User: The target is a bacterial BadM/Rrf2 family transcriptional regulator.

Target sequence: MRLTTHSDYALRVLIYLALRPETRVSVAEIATAYDISRSHLTKVVWDLSQGGFITTTRGKAGGMQLARPADRINLGAVLRRTEPGDTLVECFGRSNLCKITPQCRARAIFREAYAAFLAVFDRYTLAELAVRRGGLAEILQLDVQ

Starting minibinder: GYLSEESEKLMMDFIEKLKELKPDEAFDLYDEFDDEHDDEDTPEMDEVLDRILLWLIDHFDDQ

This is the structural model for those sequences.
């Protein structure tokens, strides 16, 4: 089981901002740090803003910041916002497998597994994911000290 | 952040177009604008694109 690209990028944005809590950060800066295009971050940033995880400031001195301290941003809450719901195995999306065979038990098992997956993240905050100085800060080329 | 008069006009003219759009339409138009200027990978153009995006997000968050 793995996160969508959207959720992966959302966590990367939040981690980047958590490592620079006292500066406003541009989208271009984050795109450069992770070597991804700005267009891939556009909807991610919008989604995080609507979810109340980041704030933006307009204009020349503007940028993005966390909406609250990293130790107050629950990772389970982030993923529930950015993942396409607590959904079923994709094999039911376009096929009529449930009509052909009794697959309701398989759906229930995967629903339980997905809930357990998210529940792990409910125990952690962004602060526990963001490492102050050291490897991660150097990889992202952040000016920390 | 310094913008030339040309870049500042470009930015402000584009923002005026975005004001009249619904969120989905505005973000799609922004992506198209970004794509149209993809070969202008300069610090000045990056700043224009960033300022427009931040304006766009704030504009719709206030609604």
């Amino acid at each position: 089981m793995r996160l969508t690209t959207h959720s992966d990028y959302a966590l990367r944005v939040l981690i980047y901002l958590a490592l620079r809590p006292e500066t406003r950060v541009s989208v271009a800066e984050i795109a450069t740090a992770y070597d991804i295009s700005r267009s891939h971050l556009t909807k991610v940033v919008w989604d995080l803003s609507q979810g109340g995880f980041i704030t933006t400031t307009r204009g020349k001195a503007g940028g993005m910041q966390l909406a609250r301290p990293a130790d107050r941003i629950n990772l389970g809450a982030v993923l529930r916002r950015t993942e396409p719901g607590d959904t079923l195995v994709e094999c039911f999306g376009r096929s009529n497998l449930c009509k052909i065979t009794p697959q309701c038990r398989a759906r229930a098992i995967f629903r339980e597994a997905y809930a357990a997956f998210l529940a792990v993240f409910d125990r952690y905050t962004l602060a526990e994911l963001a490492v102050r100085r050291g490897g991660l800060a150097e990889i992202l080329q952040l000016d920390v000290q | 952040g310094y913008l030339s008069e040309e870049s500042e006009k470009l930015m402000m003219d584009f923002i005026e177009k975005l004001k009249e759009l619904k969120p989905d339409e505005a973000f799609d138009l922004y992506d198209e604008f970004d794509d149209e200027h993809d070969d202008e990978d300069t610090p000045e153009m990056d700043e224009v694109l960033d300022r427009i995006l931040l304006w766009l997000i704030d504009h719709f968050d206030d609604q």

Model: All structures and binding outcomes here are predicted rather than measured.

User: What does I57N+F60Y do to the binder in the first trial?

Model: Predicted binding is reduced, so the starting design remains the running best. Neither version is placed reliably on the target, so contacts cannot explain the effect of these helix 3 substitutions.

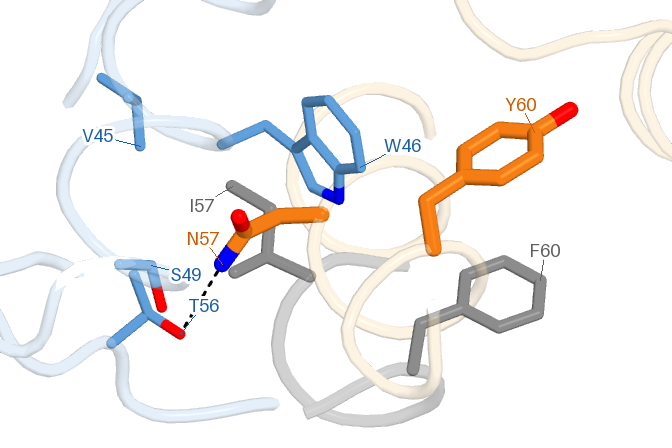
Binder I57N+F60Y, old side chains gray and new ones orange, with target V45, W46, S49 and T56 in blue. The close-ups each come from a single predicted structure, whose polar contacts are dashed; the text goes by what most predictions agree on, which may be fewer bonds.

User: What about D31E+L53E?

Model: Predicted binding is improved, and this becomes the running best. A defined pose emerges: E31 on binder helix 2 rests against target S39 and H40, while E53 on helix 3 meets target V27, R38 and T42. Its salt bridge to R38, impossible for leucine, may anchor the binder, but this trial separates neither substitution's contribution.

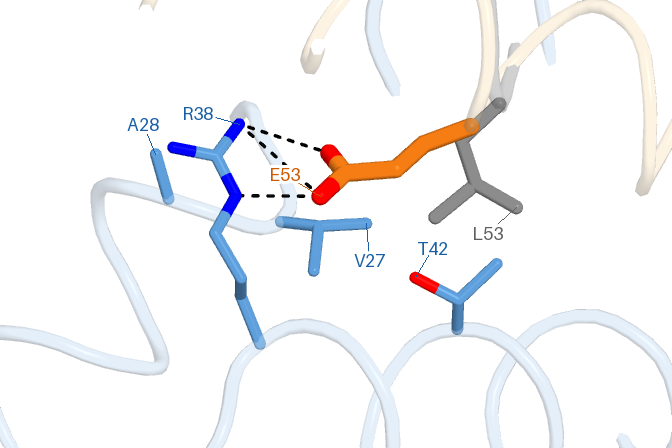
Binder L53E with target V27, A28, R38 and T42.

User: How does F27Y fare?

Model: It is predicted to be severely damaging and is discarded. F27 on binder helix 2 lies against target T42, K43 and W46; with tyrosine, the binder has no dependable placement. The added hydroxyl may be hard to accommodate there.

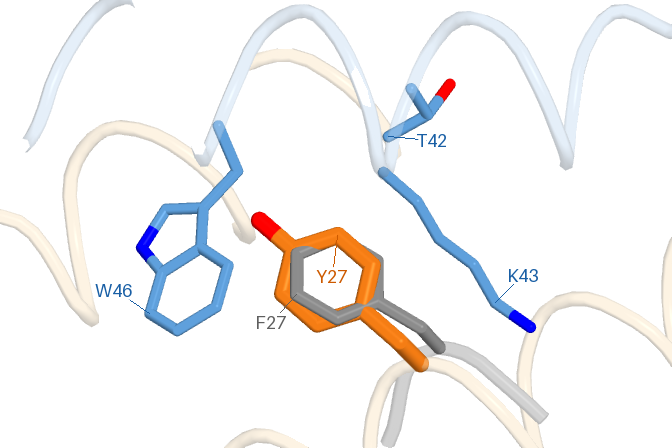
Binder F27Y with target T42, K43 and W46.

User: And L49K?

Model: This is expected to be a much stronger binder and becomes the running best. Both side chains touch target R38 from helix 3, and binder L56 gains contact with target T42. Those small differences do not explain so large a gain.

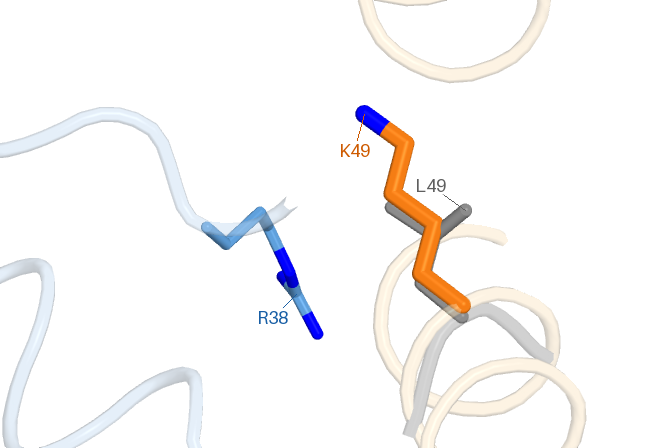
Binder L49K with target R38.

User: What happens with P23V?

Model: It is predicted to be advantageous and is kept. Both residues sit against target W46. Valine may fit the indole ring better or subtly adjust binder helix 2, though the contact partner stays the same.

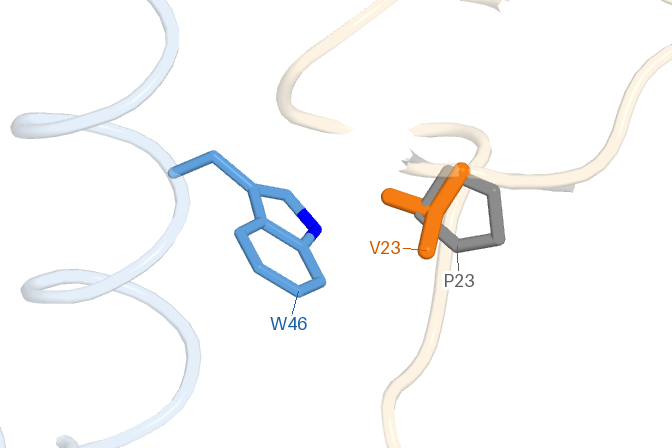
Binder P23V with target W46.

User: What does F27L+D46Q do?

Model: Predicted binding is greatly reduced, so neither is kept. Binder L27 retains the ring's partners, target T42, K43 and W46, while binder position 46 trades its salt bridge to target R38 for a hydrogen bond. Target K43 pairs with binder D28 and E31 instead of D24, and binder I57 loses target T42. Losing aromatic surface may matter, but neither substitution is tested alone.

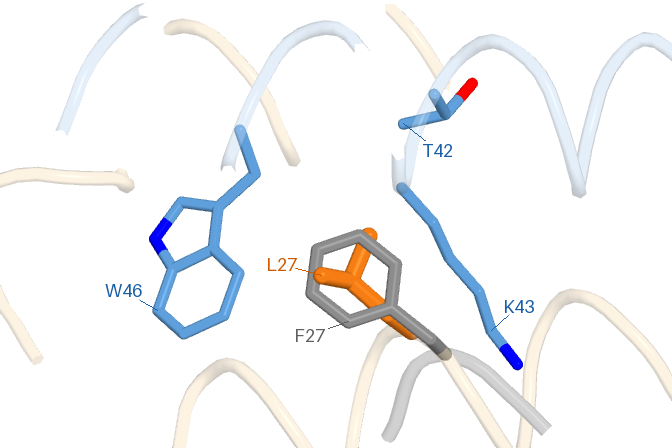
Binder F27L with target T42, K43 and W46.

User: How about D58E?

Model: Predicted binding is essentially unchanged, and D58 stays. Either acid on helix 3 hydrogen-bonds to target T56 and forms a salt bridge with target R58, so the extra length apparently adds little.

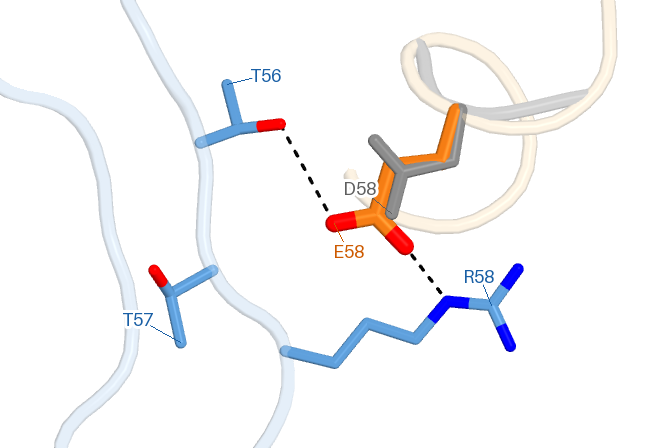
Binder D58E with target T56, T57 and R58.

User: And D24A+E53L?

Model: This is expected to be a much weaker binder and is dropped. Two salt bridges disappear: binder D24 to target K43, and binder E53 to target R38. Leucine still touches target V27 and T42, while other contacts shift, with binder Y30 moving from target S39 to T42. Lost charge pairing is a plausible cause, with each substitution's share unknown.

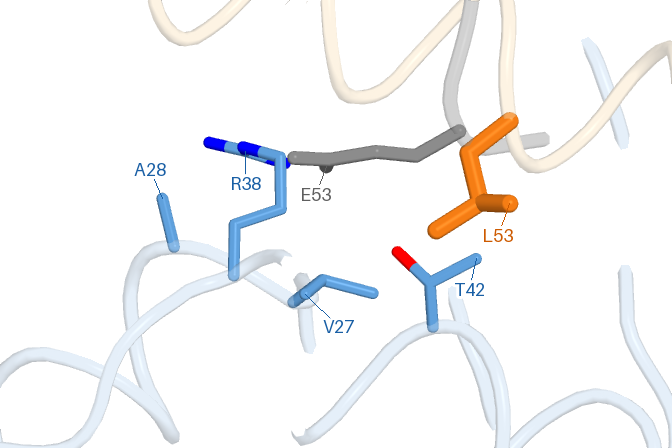
Binder E53L with target V27, A28, R38 and T42.

User: What comes of I57Y?

Model: It is predicted to be highly damaging, so I57 stays. Isoleucine nestles among target T42, V45, W46 and T56. Tyrosine loses T56, and binder E53 stops packing against target V27 and R38. Although binder D61 gains a hydrogen bond to target Q50, the ring seems too bulky for this patch.

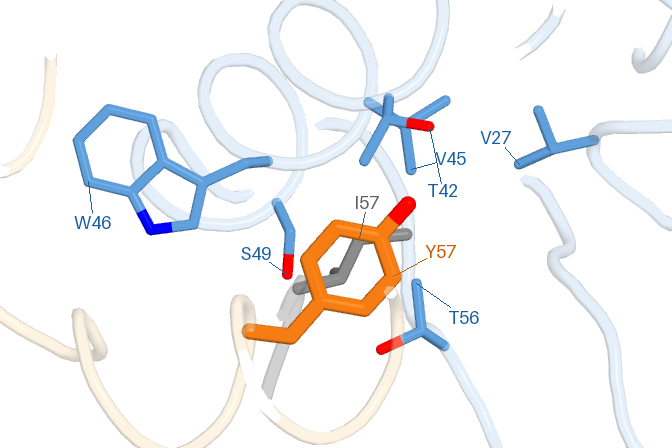
Binder I57Y with target T42, V45, W46, T56 and neighbours.

User: What about D46S+D61L?

Model: Predicted binding is improved, making this the running best. On helix 3, S46 replaces the salt bridge to target R38 with hydrogen bonds, one involving backbone. Where binder D61 only grazes target W46 and Q50, L61 settles against S49 and Q50. Binder L54 also gains target G62 and G63, though some contacts with target T42 and Q50 go. Better packing may help, but the credit belongs to the pair.

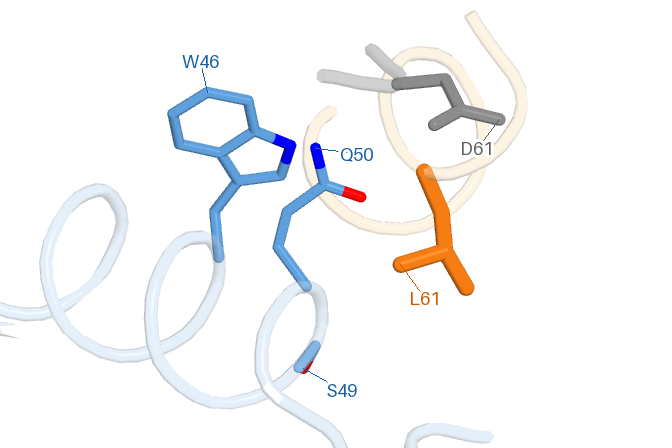
Binder D61L with target W46, S49 and Q50.

User: How does D62N compare?

Model: It is predicted to be tolerated, without clear benefit, and is not kept. In this binder loop, aspartate has no lasting partner; the asparagine variant adds a backbone hydrogen bond with target Q50 that seems to matter little.

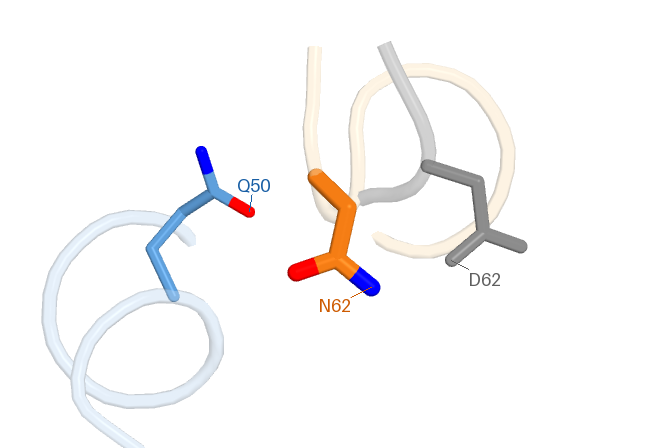
Binder D62N with target Q50.

User: And D50Q+I57Y?

Model: Predicted binding is sharply reduced, and the running best stands. Binder D50 pairs with target R38 and binder I57 fills the patch around target V45, whereas the variant has no trustworthy pose. Tyrosine could suffice to explain this, given its earlier trial, leaving the effect of D50Q unclear.

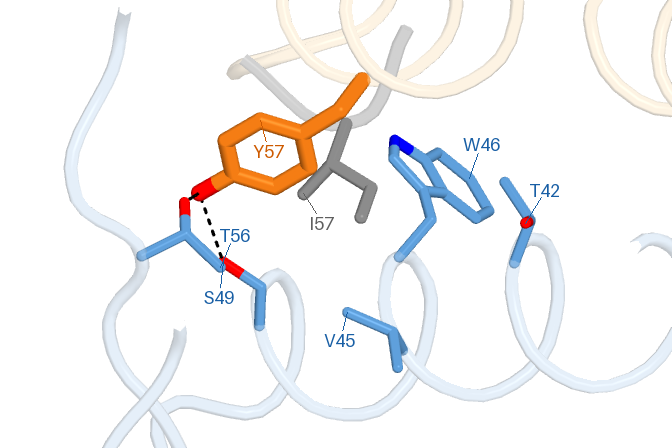
Binder I57Y with target T42, V45, W46, S49 and T56.

User: What does G1D do?

Model: It leaves predicted binding about unchanged, so G1 stays. Glycine makes no consistent contact, while aspartate forms a salt bridge with target K60. A charge pair at a presumably mobile chain end may be worth little.

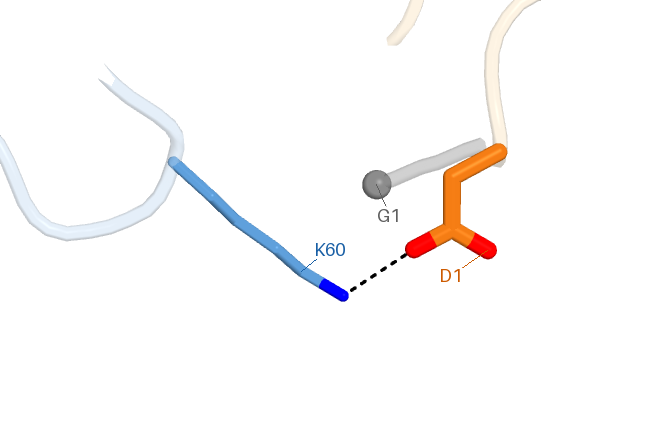
Binder G1D with target K60, the old binder overlaid on the new pose.

User: How does S46R+E53L fare?

Model: The pair is predicted to be very damaging and is dropped. Binder R46 only brushes target A28 and R38, losing serine's hydrogen bonds, and binder L53 keeps target V27 and T42 but loses R38. Helix 2 contacts also rearrange. Removing an acid and adding a positive charge beside that arginine probably disfavors the interaction.

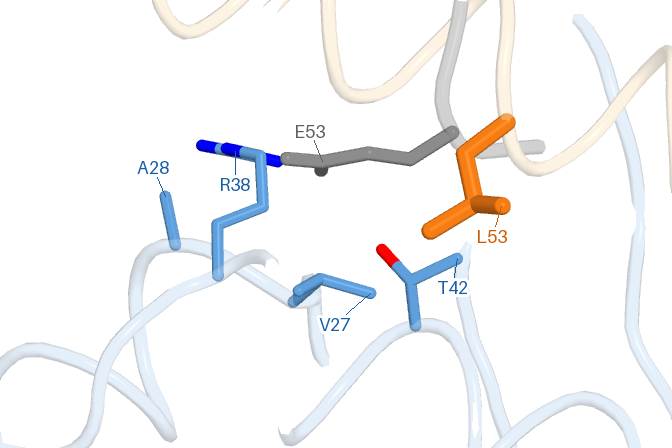
Binder E53L with target V27, A28, R38 and T42.

User: What about Y30H+E53Q?

Model: This is expected to be a far weaker binder and is not kept. In the running best, Y30 touches target S39 and E53 pairs with target R38; the variant cannot be positioned with confidence. The missing charge, the smaller ring or both could be responsible.

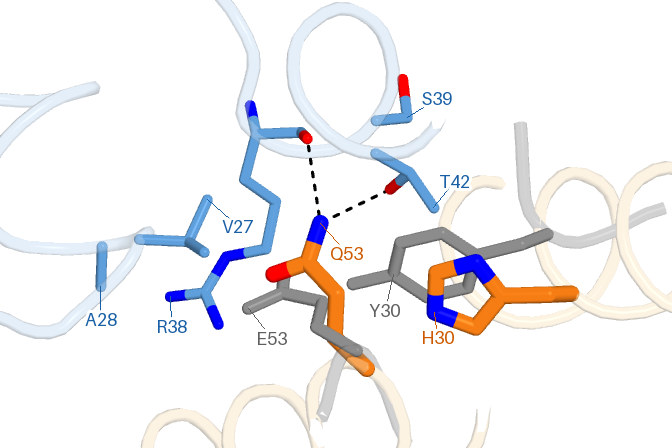
Binder Y30H+E53Q with target V27, A28, R38, S39 and T42.

User: And E53K?

Model: Predicted binding is greatly reduced, so E53 stays. Glutamate's packing and salt bridge give way to an uncertain pose, plausibly because lysine repels target R38.

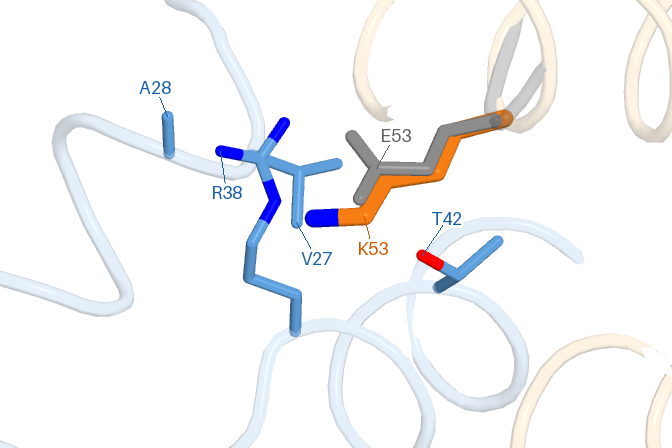
Binder E53K overlaid on the earlier design's pose, with target V27, A28, R38 and T42.

User: Which design is best overall?

Model: The one carrying P23V+D31E+D46S+L49K+L53E+D61L. It is expected to be a much stronger binder than the start and has a confidently modelled interface.

Final sequence: GYLSEESEKLMMDFIEKLKELKVDEAFDLYEEFDDEHDDEDTPEMSEVKDRIELWLIDHFLDQ

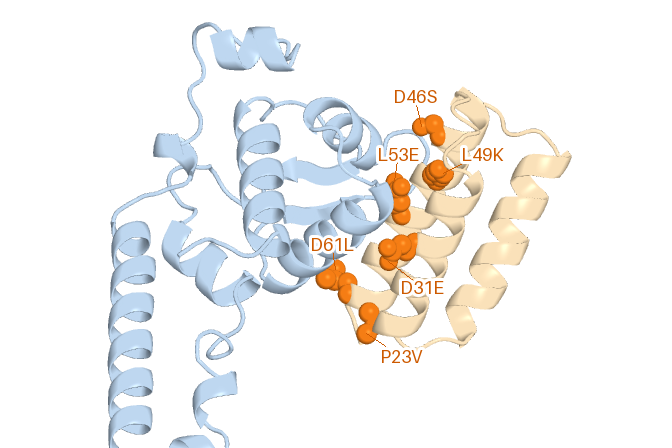
The final complex, target pale blue and binder pale orange, with substituted side chains as orange spheres.

User: What does this target want from a binder?

Model: The predictions favor two helices presenting nonpolar side chains flanked by acids. Binder F27 and I57 cover the patch around target T42 and W46, with V23 and F60 also against W46 and L61 against target S49 and Q50. Binder E53 and D50 pair with target R38, binder D24 with target K43, and either acid at binder position 58 with target R58. Binder D34 and S46 hydrogen-bond to target S39 and R38 respectively, and lysine is favored over leucine at binder position 49, for unclear reasons.

The predictions disfavor tyrosine at binder positions 27 and 57 and lysine at 53. Leucine at 27 and neutral residues at 53 also look unfavorable, though that evidence comes from paired substitutions. Extra polar contacts near the binder's ends bring little predicted benefit.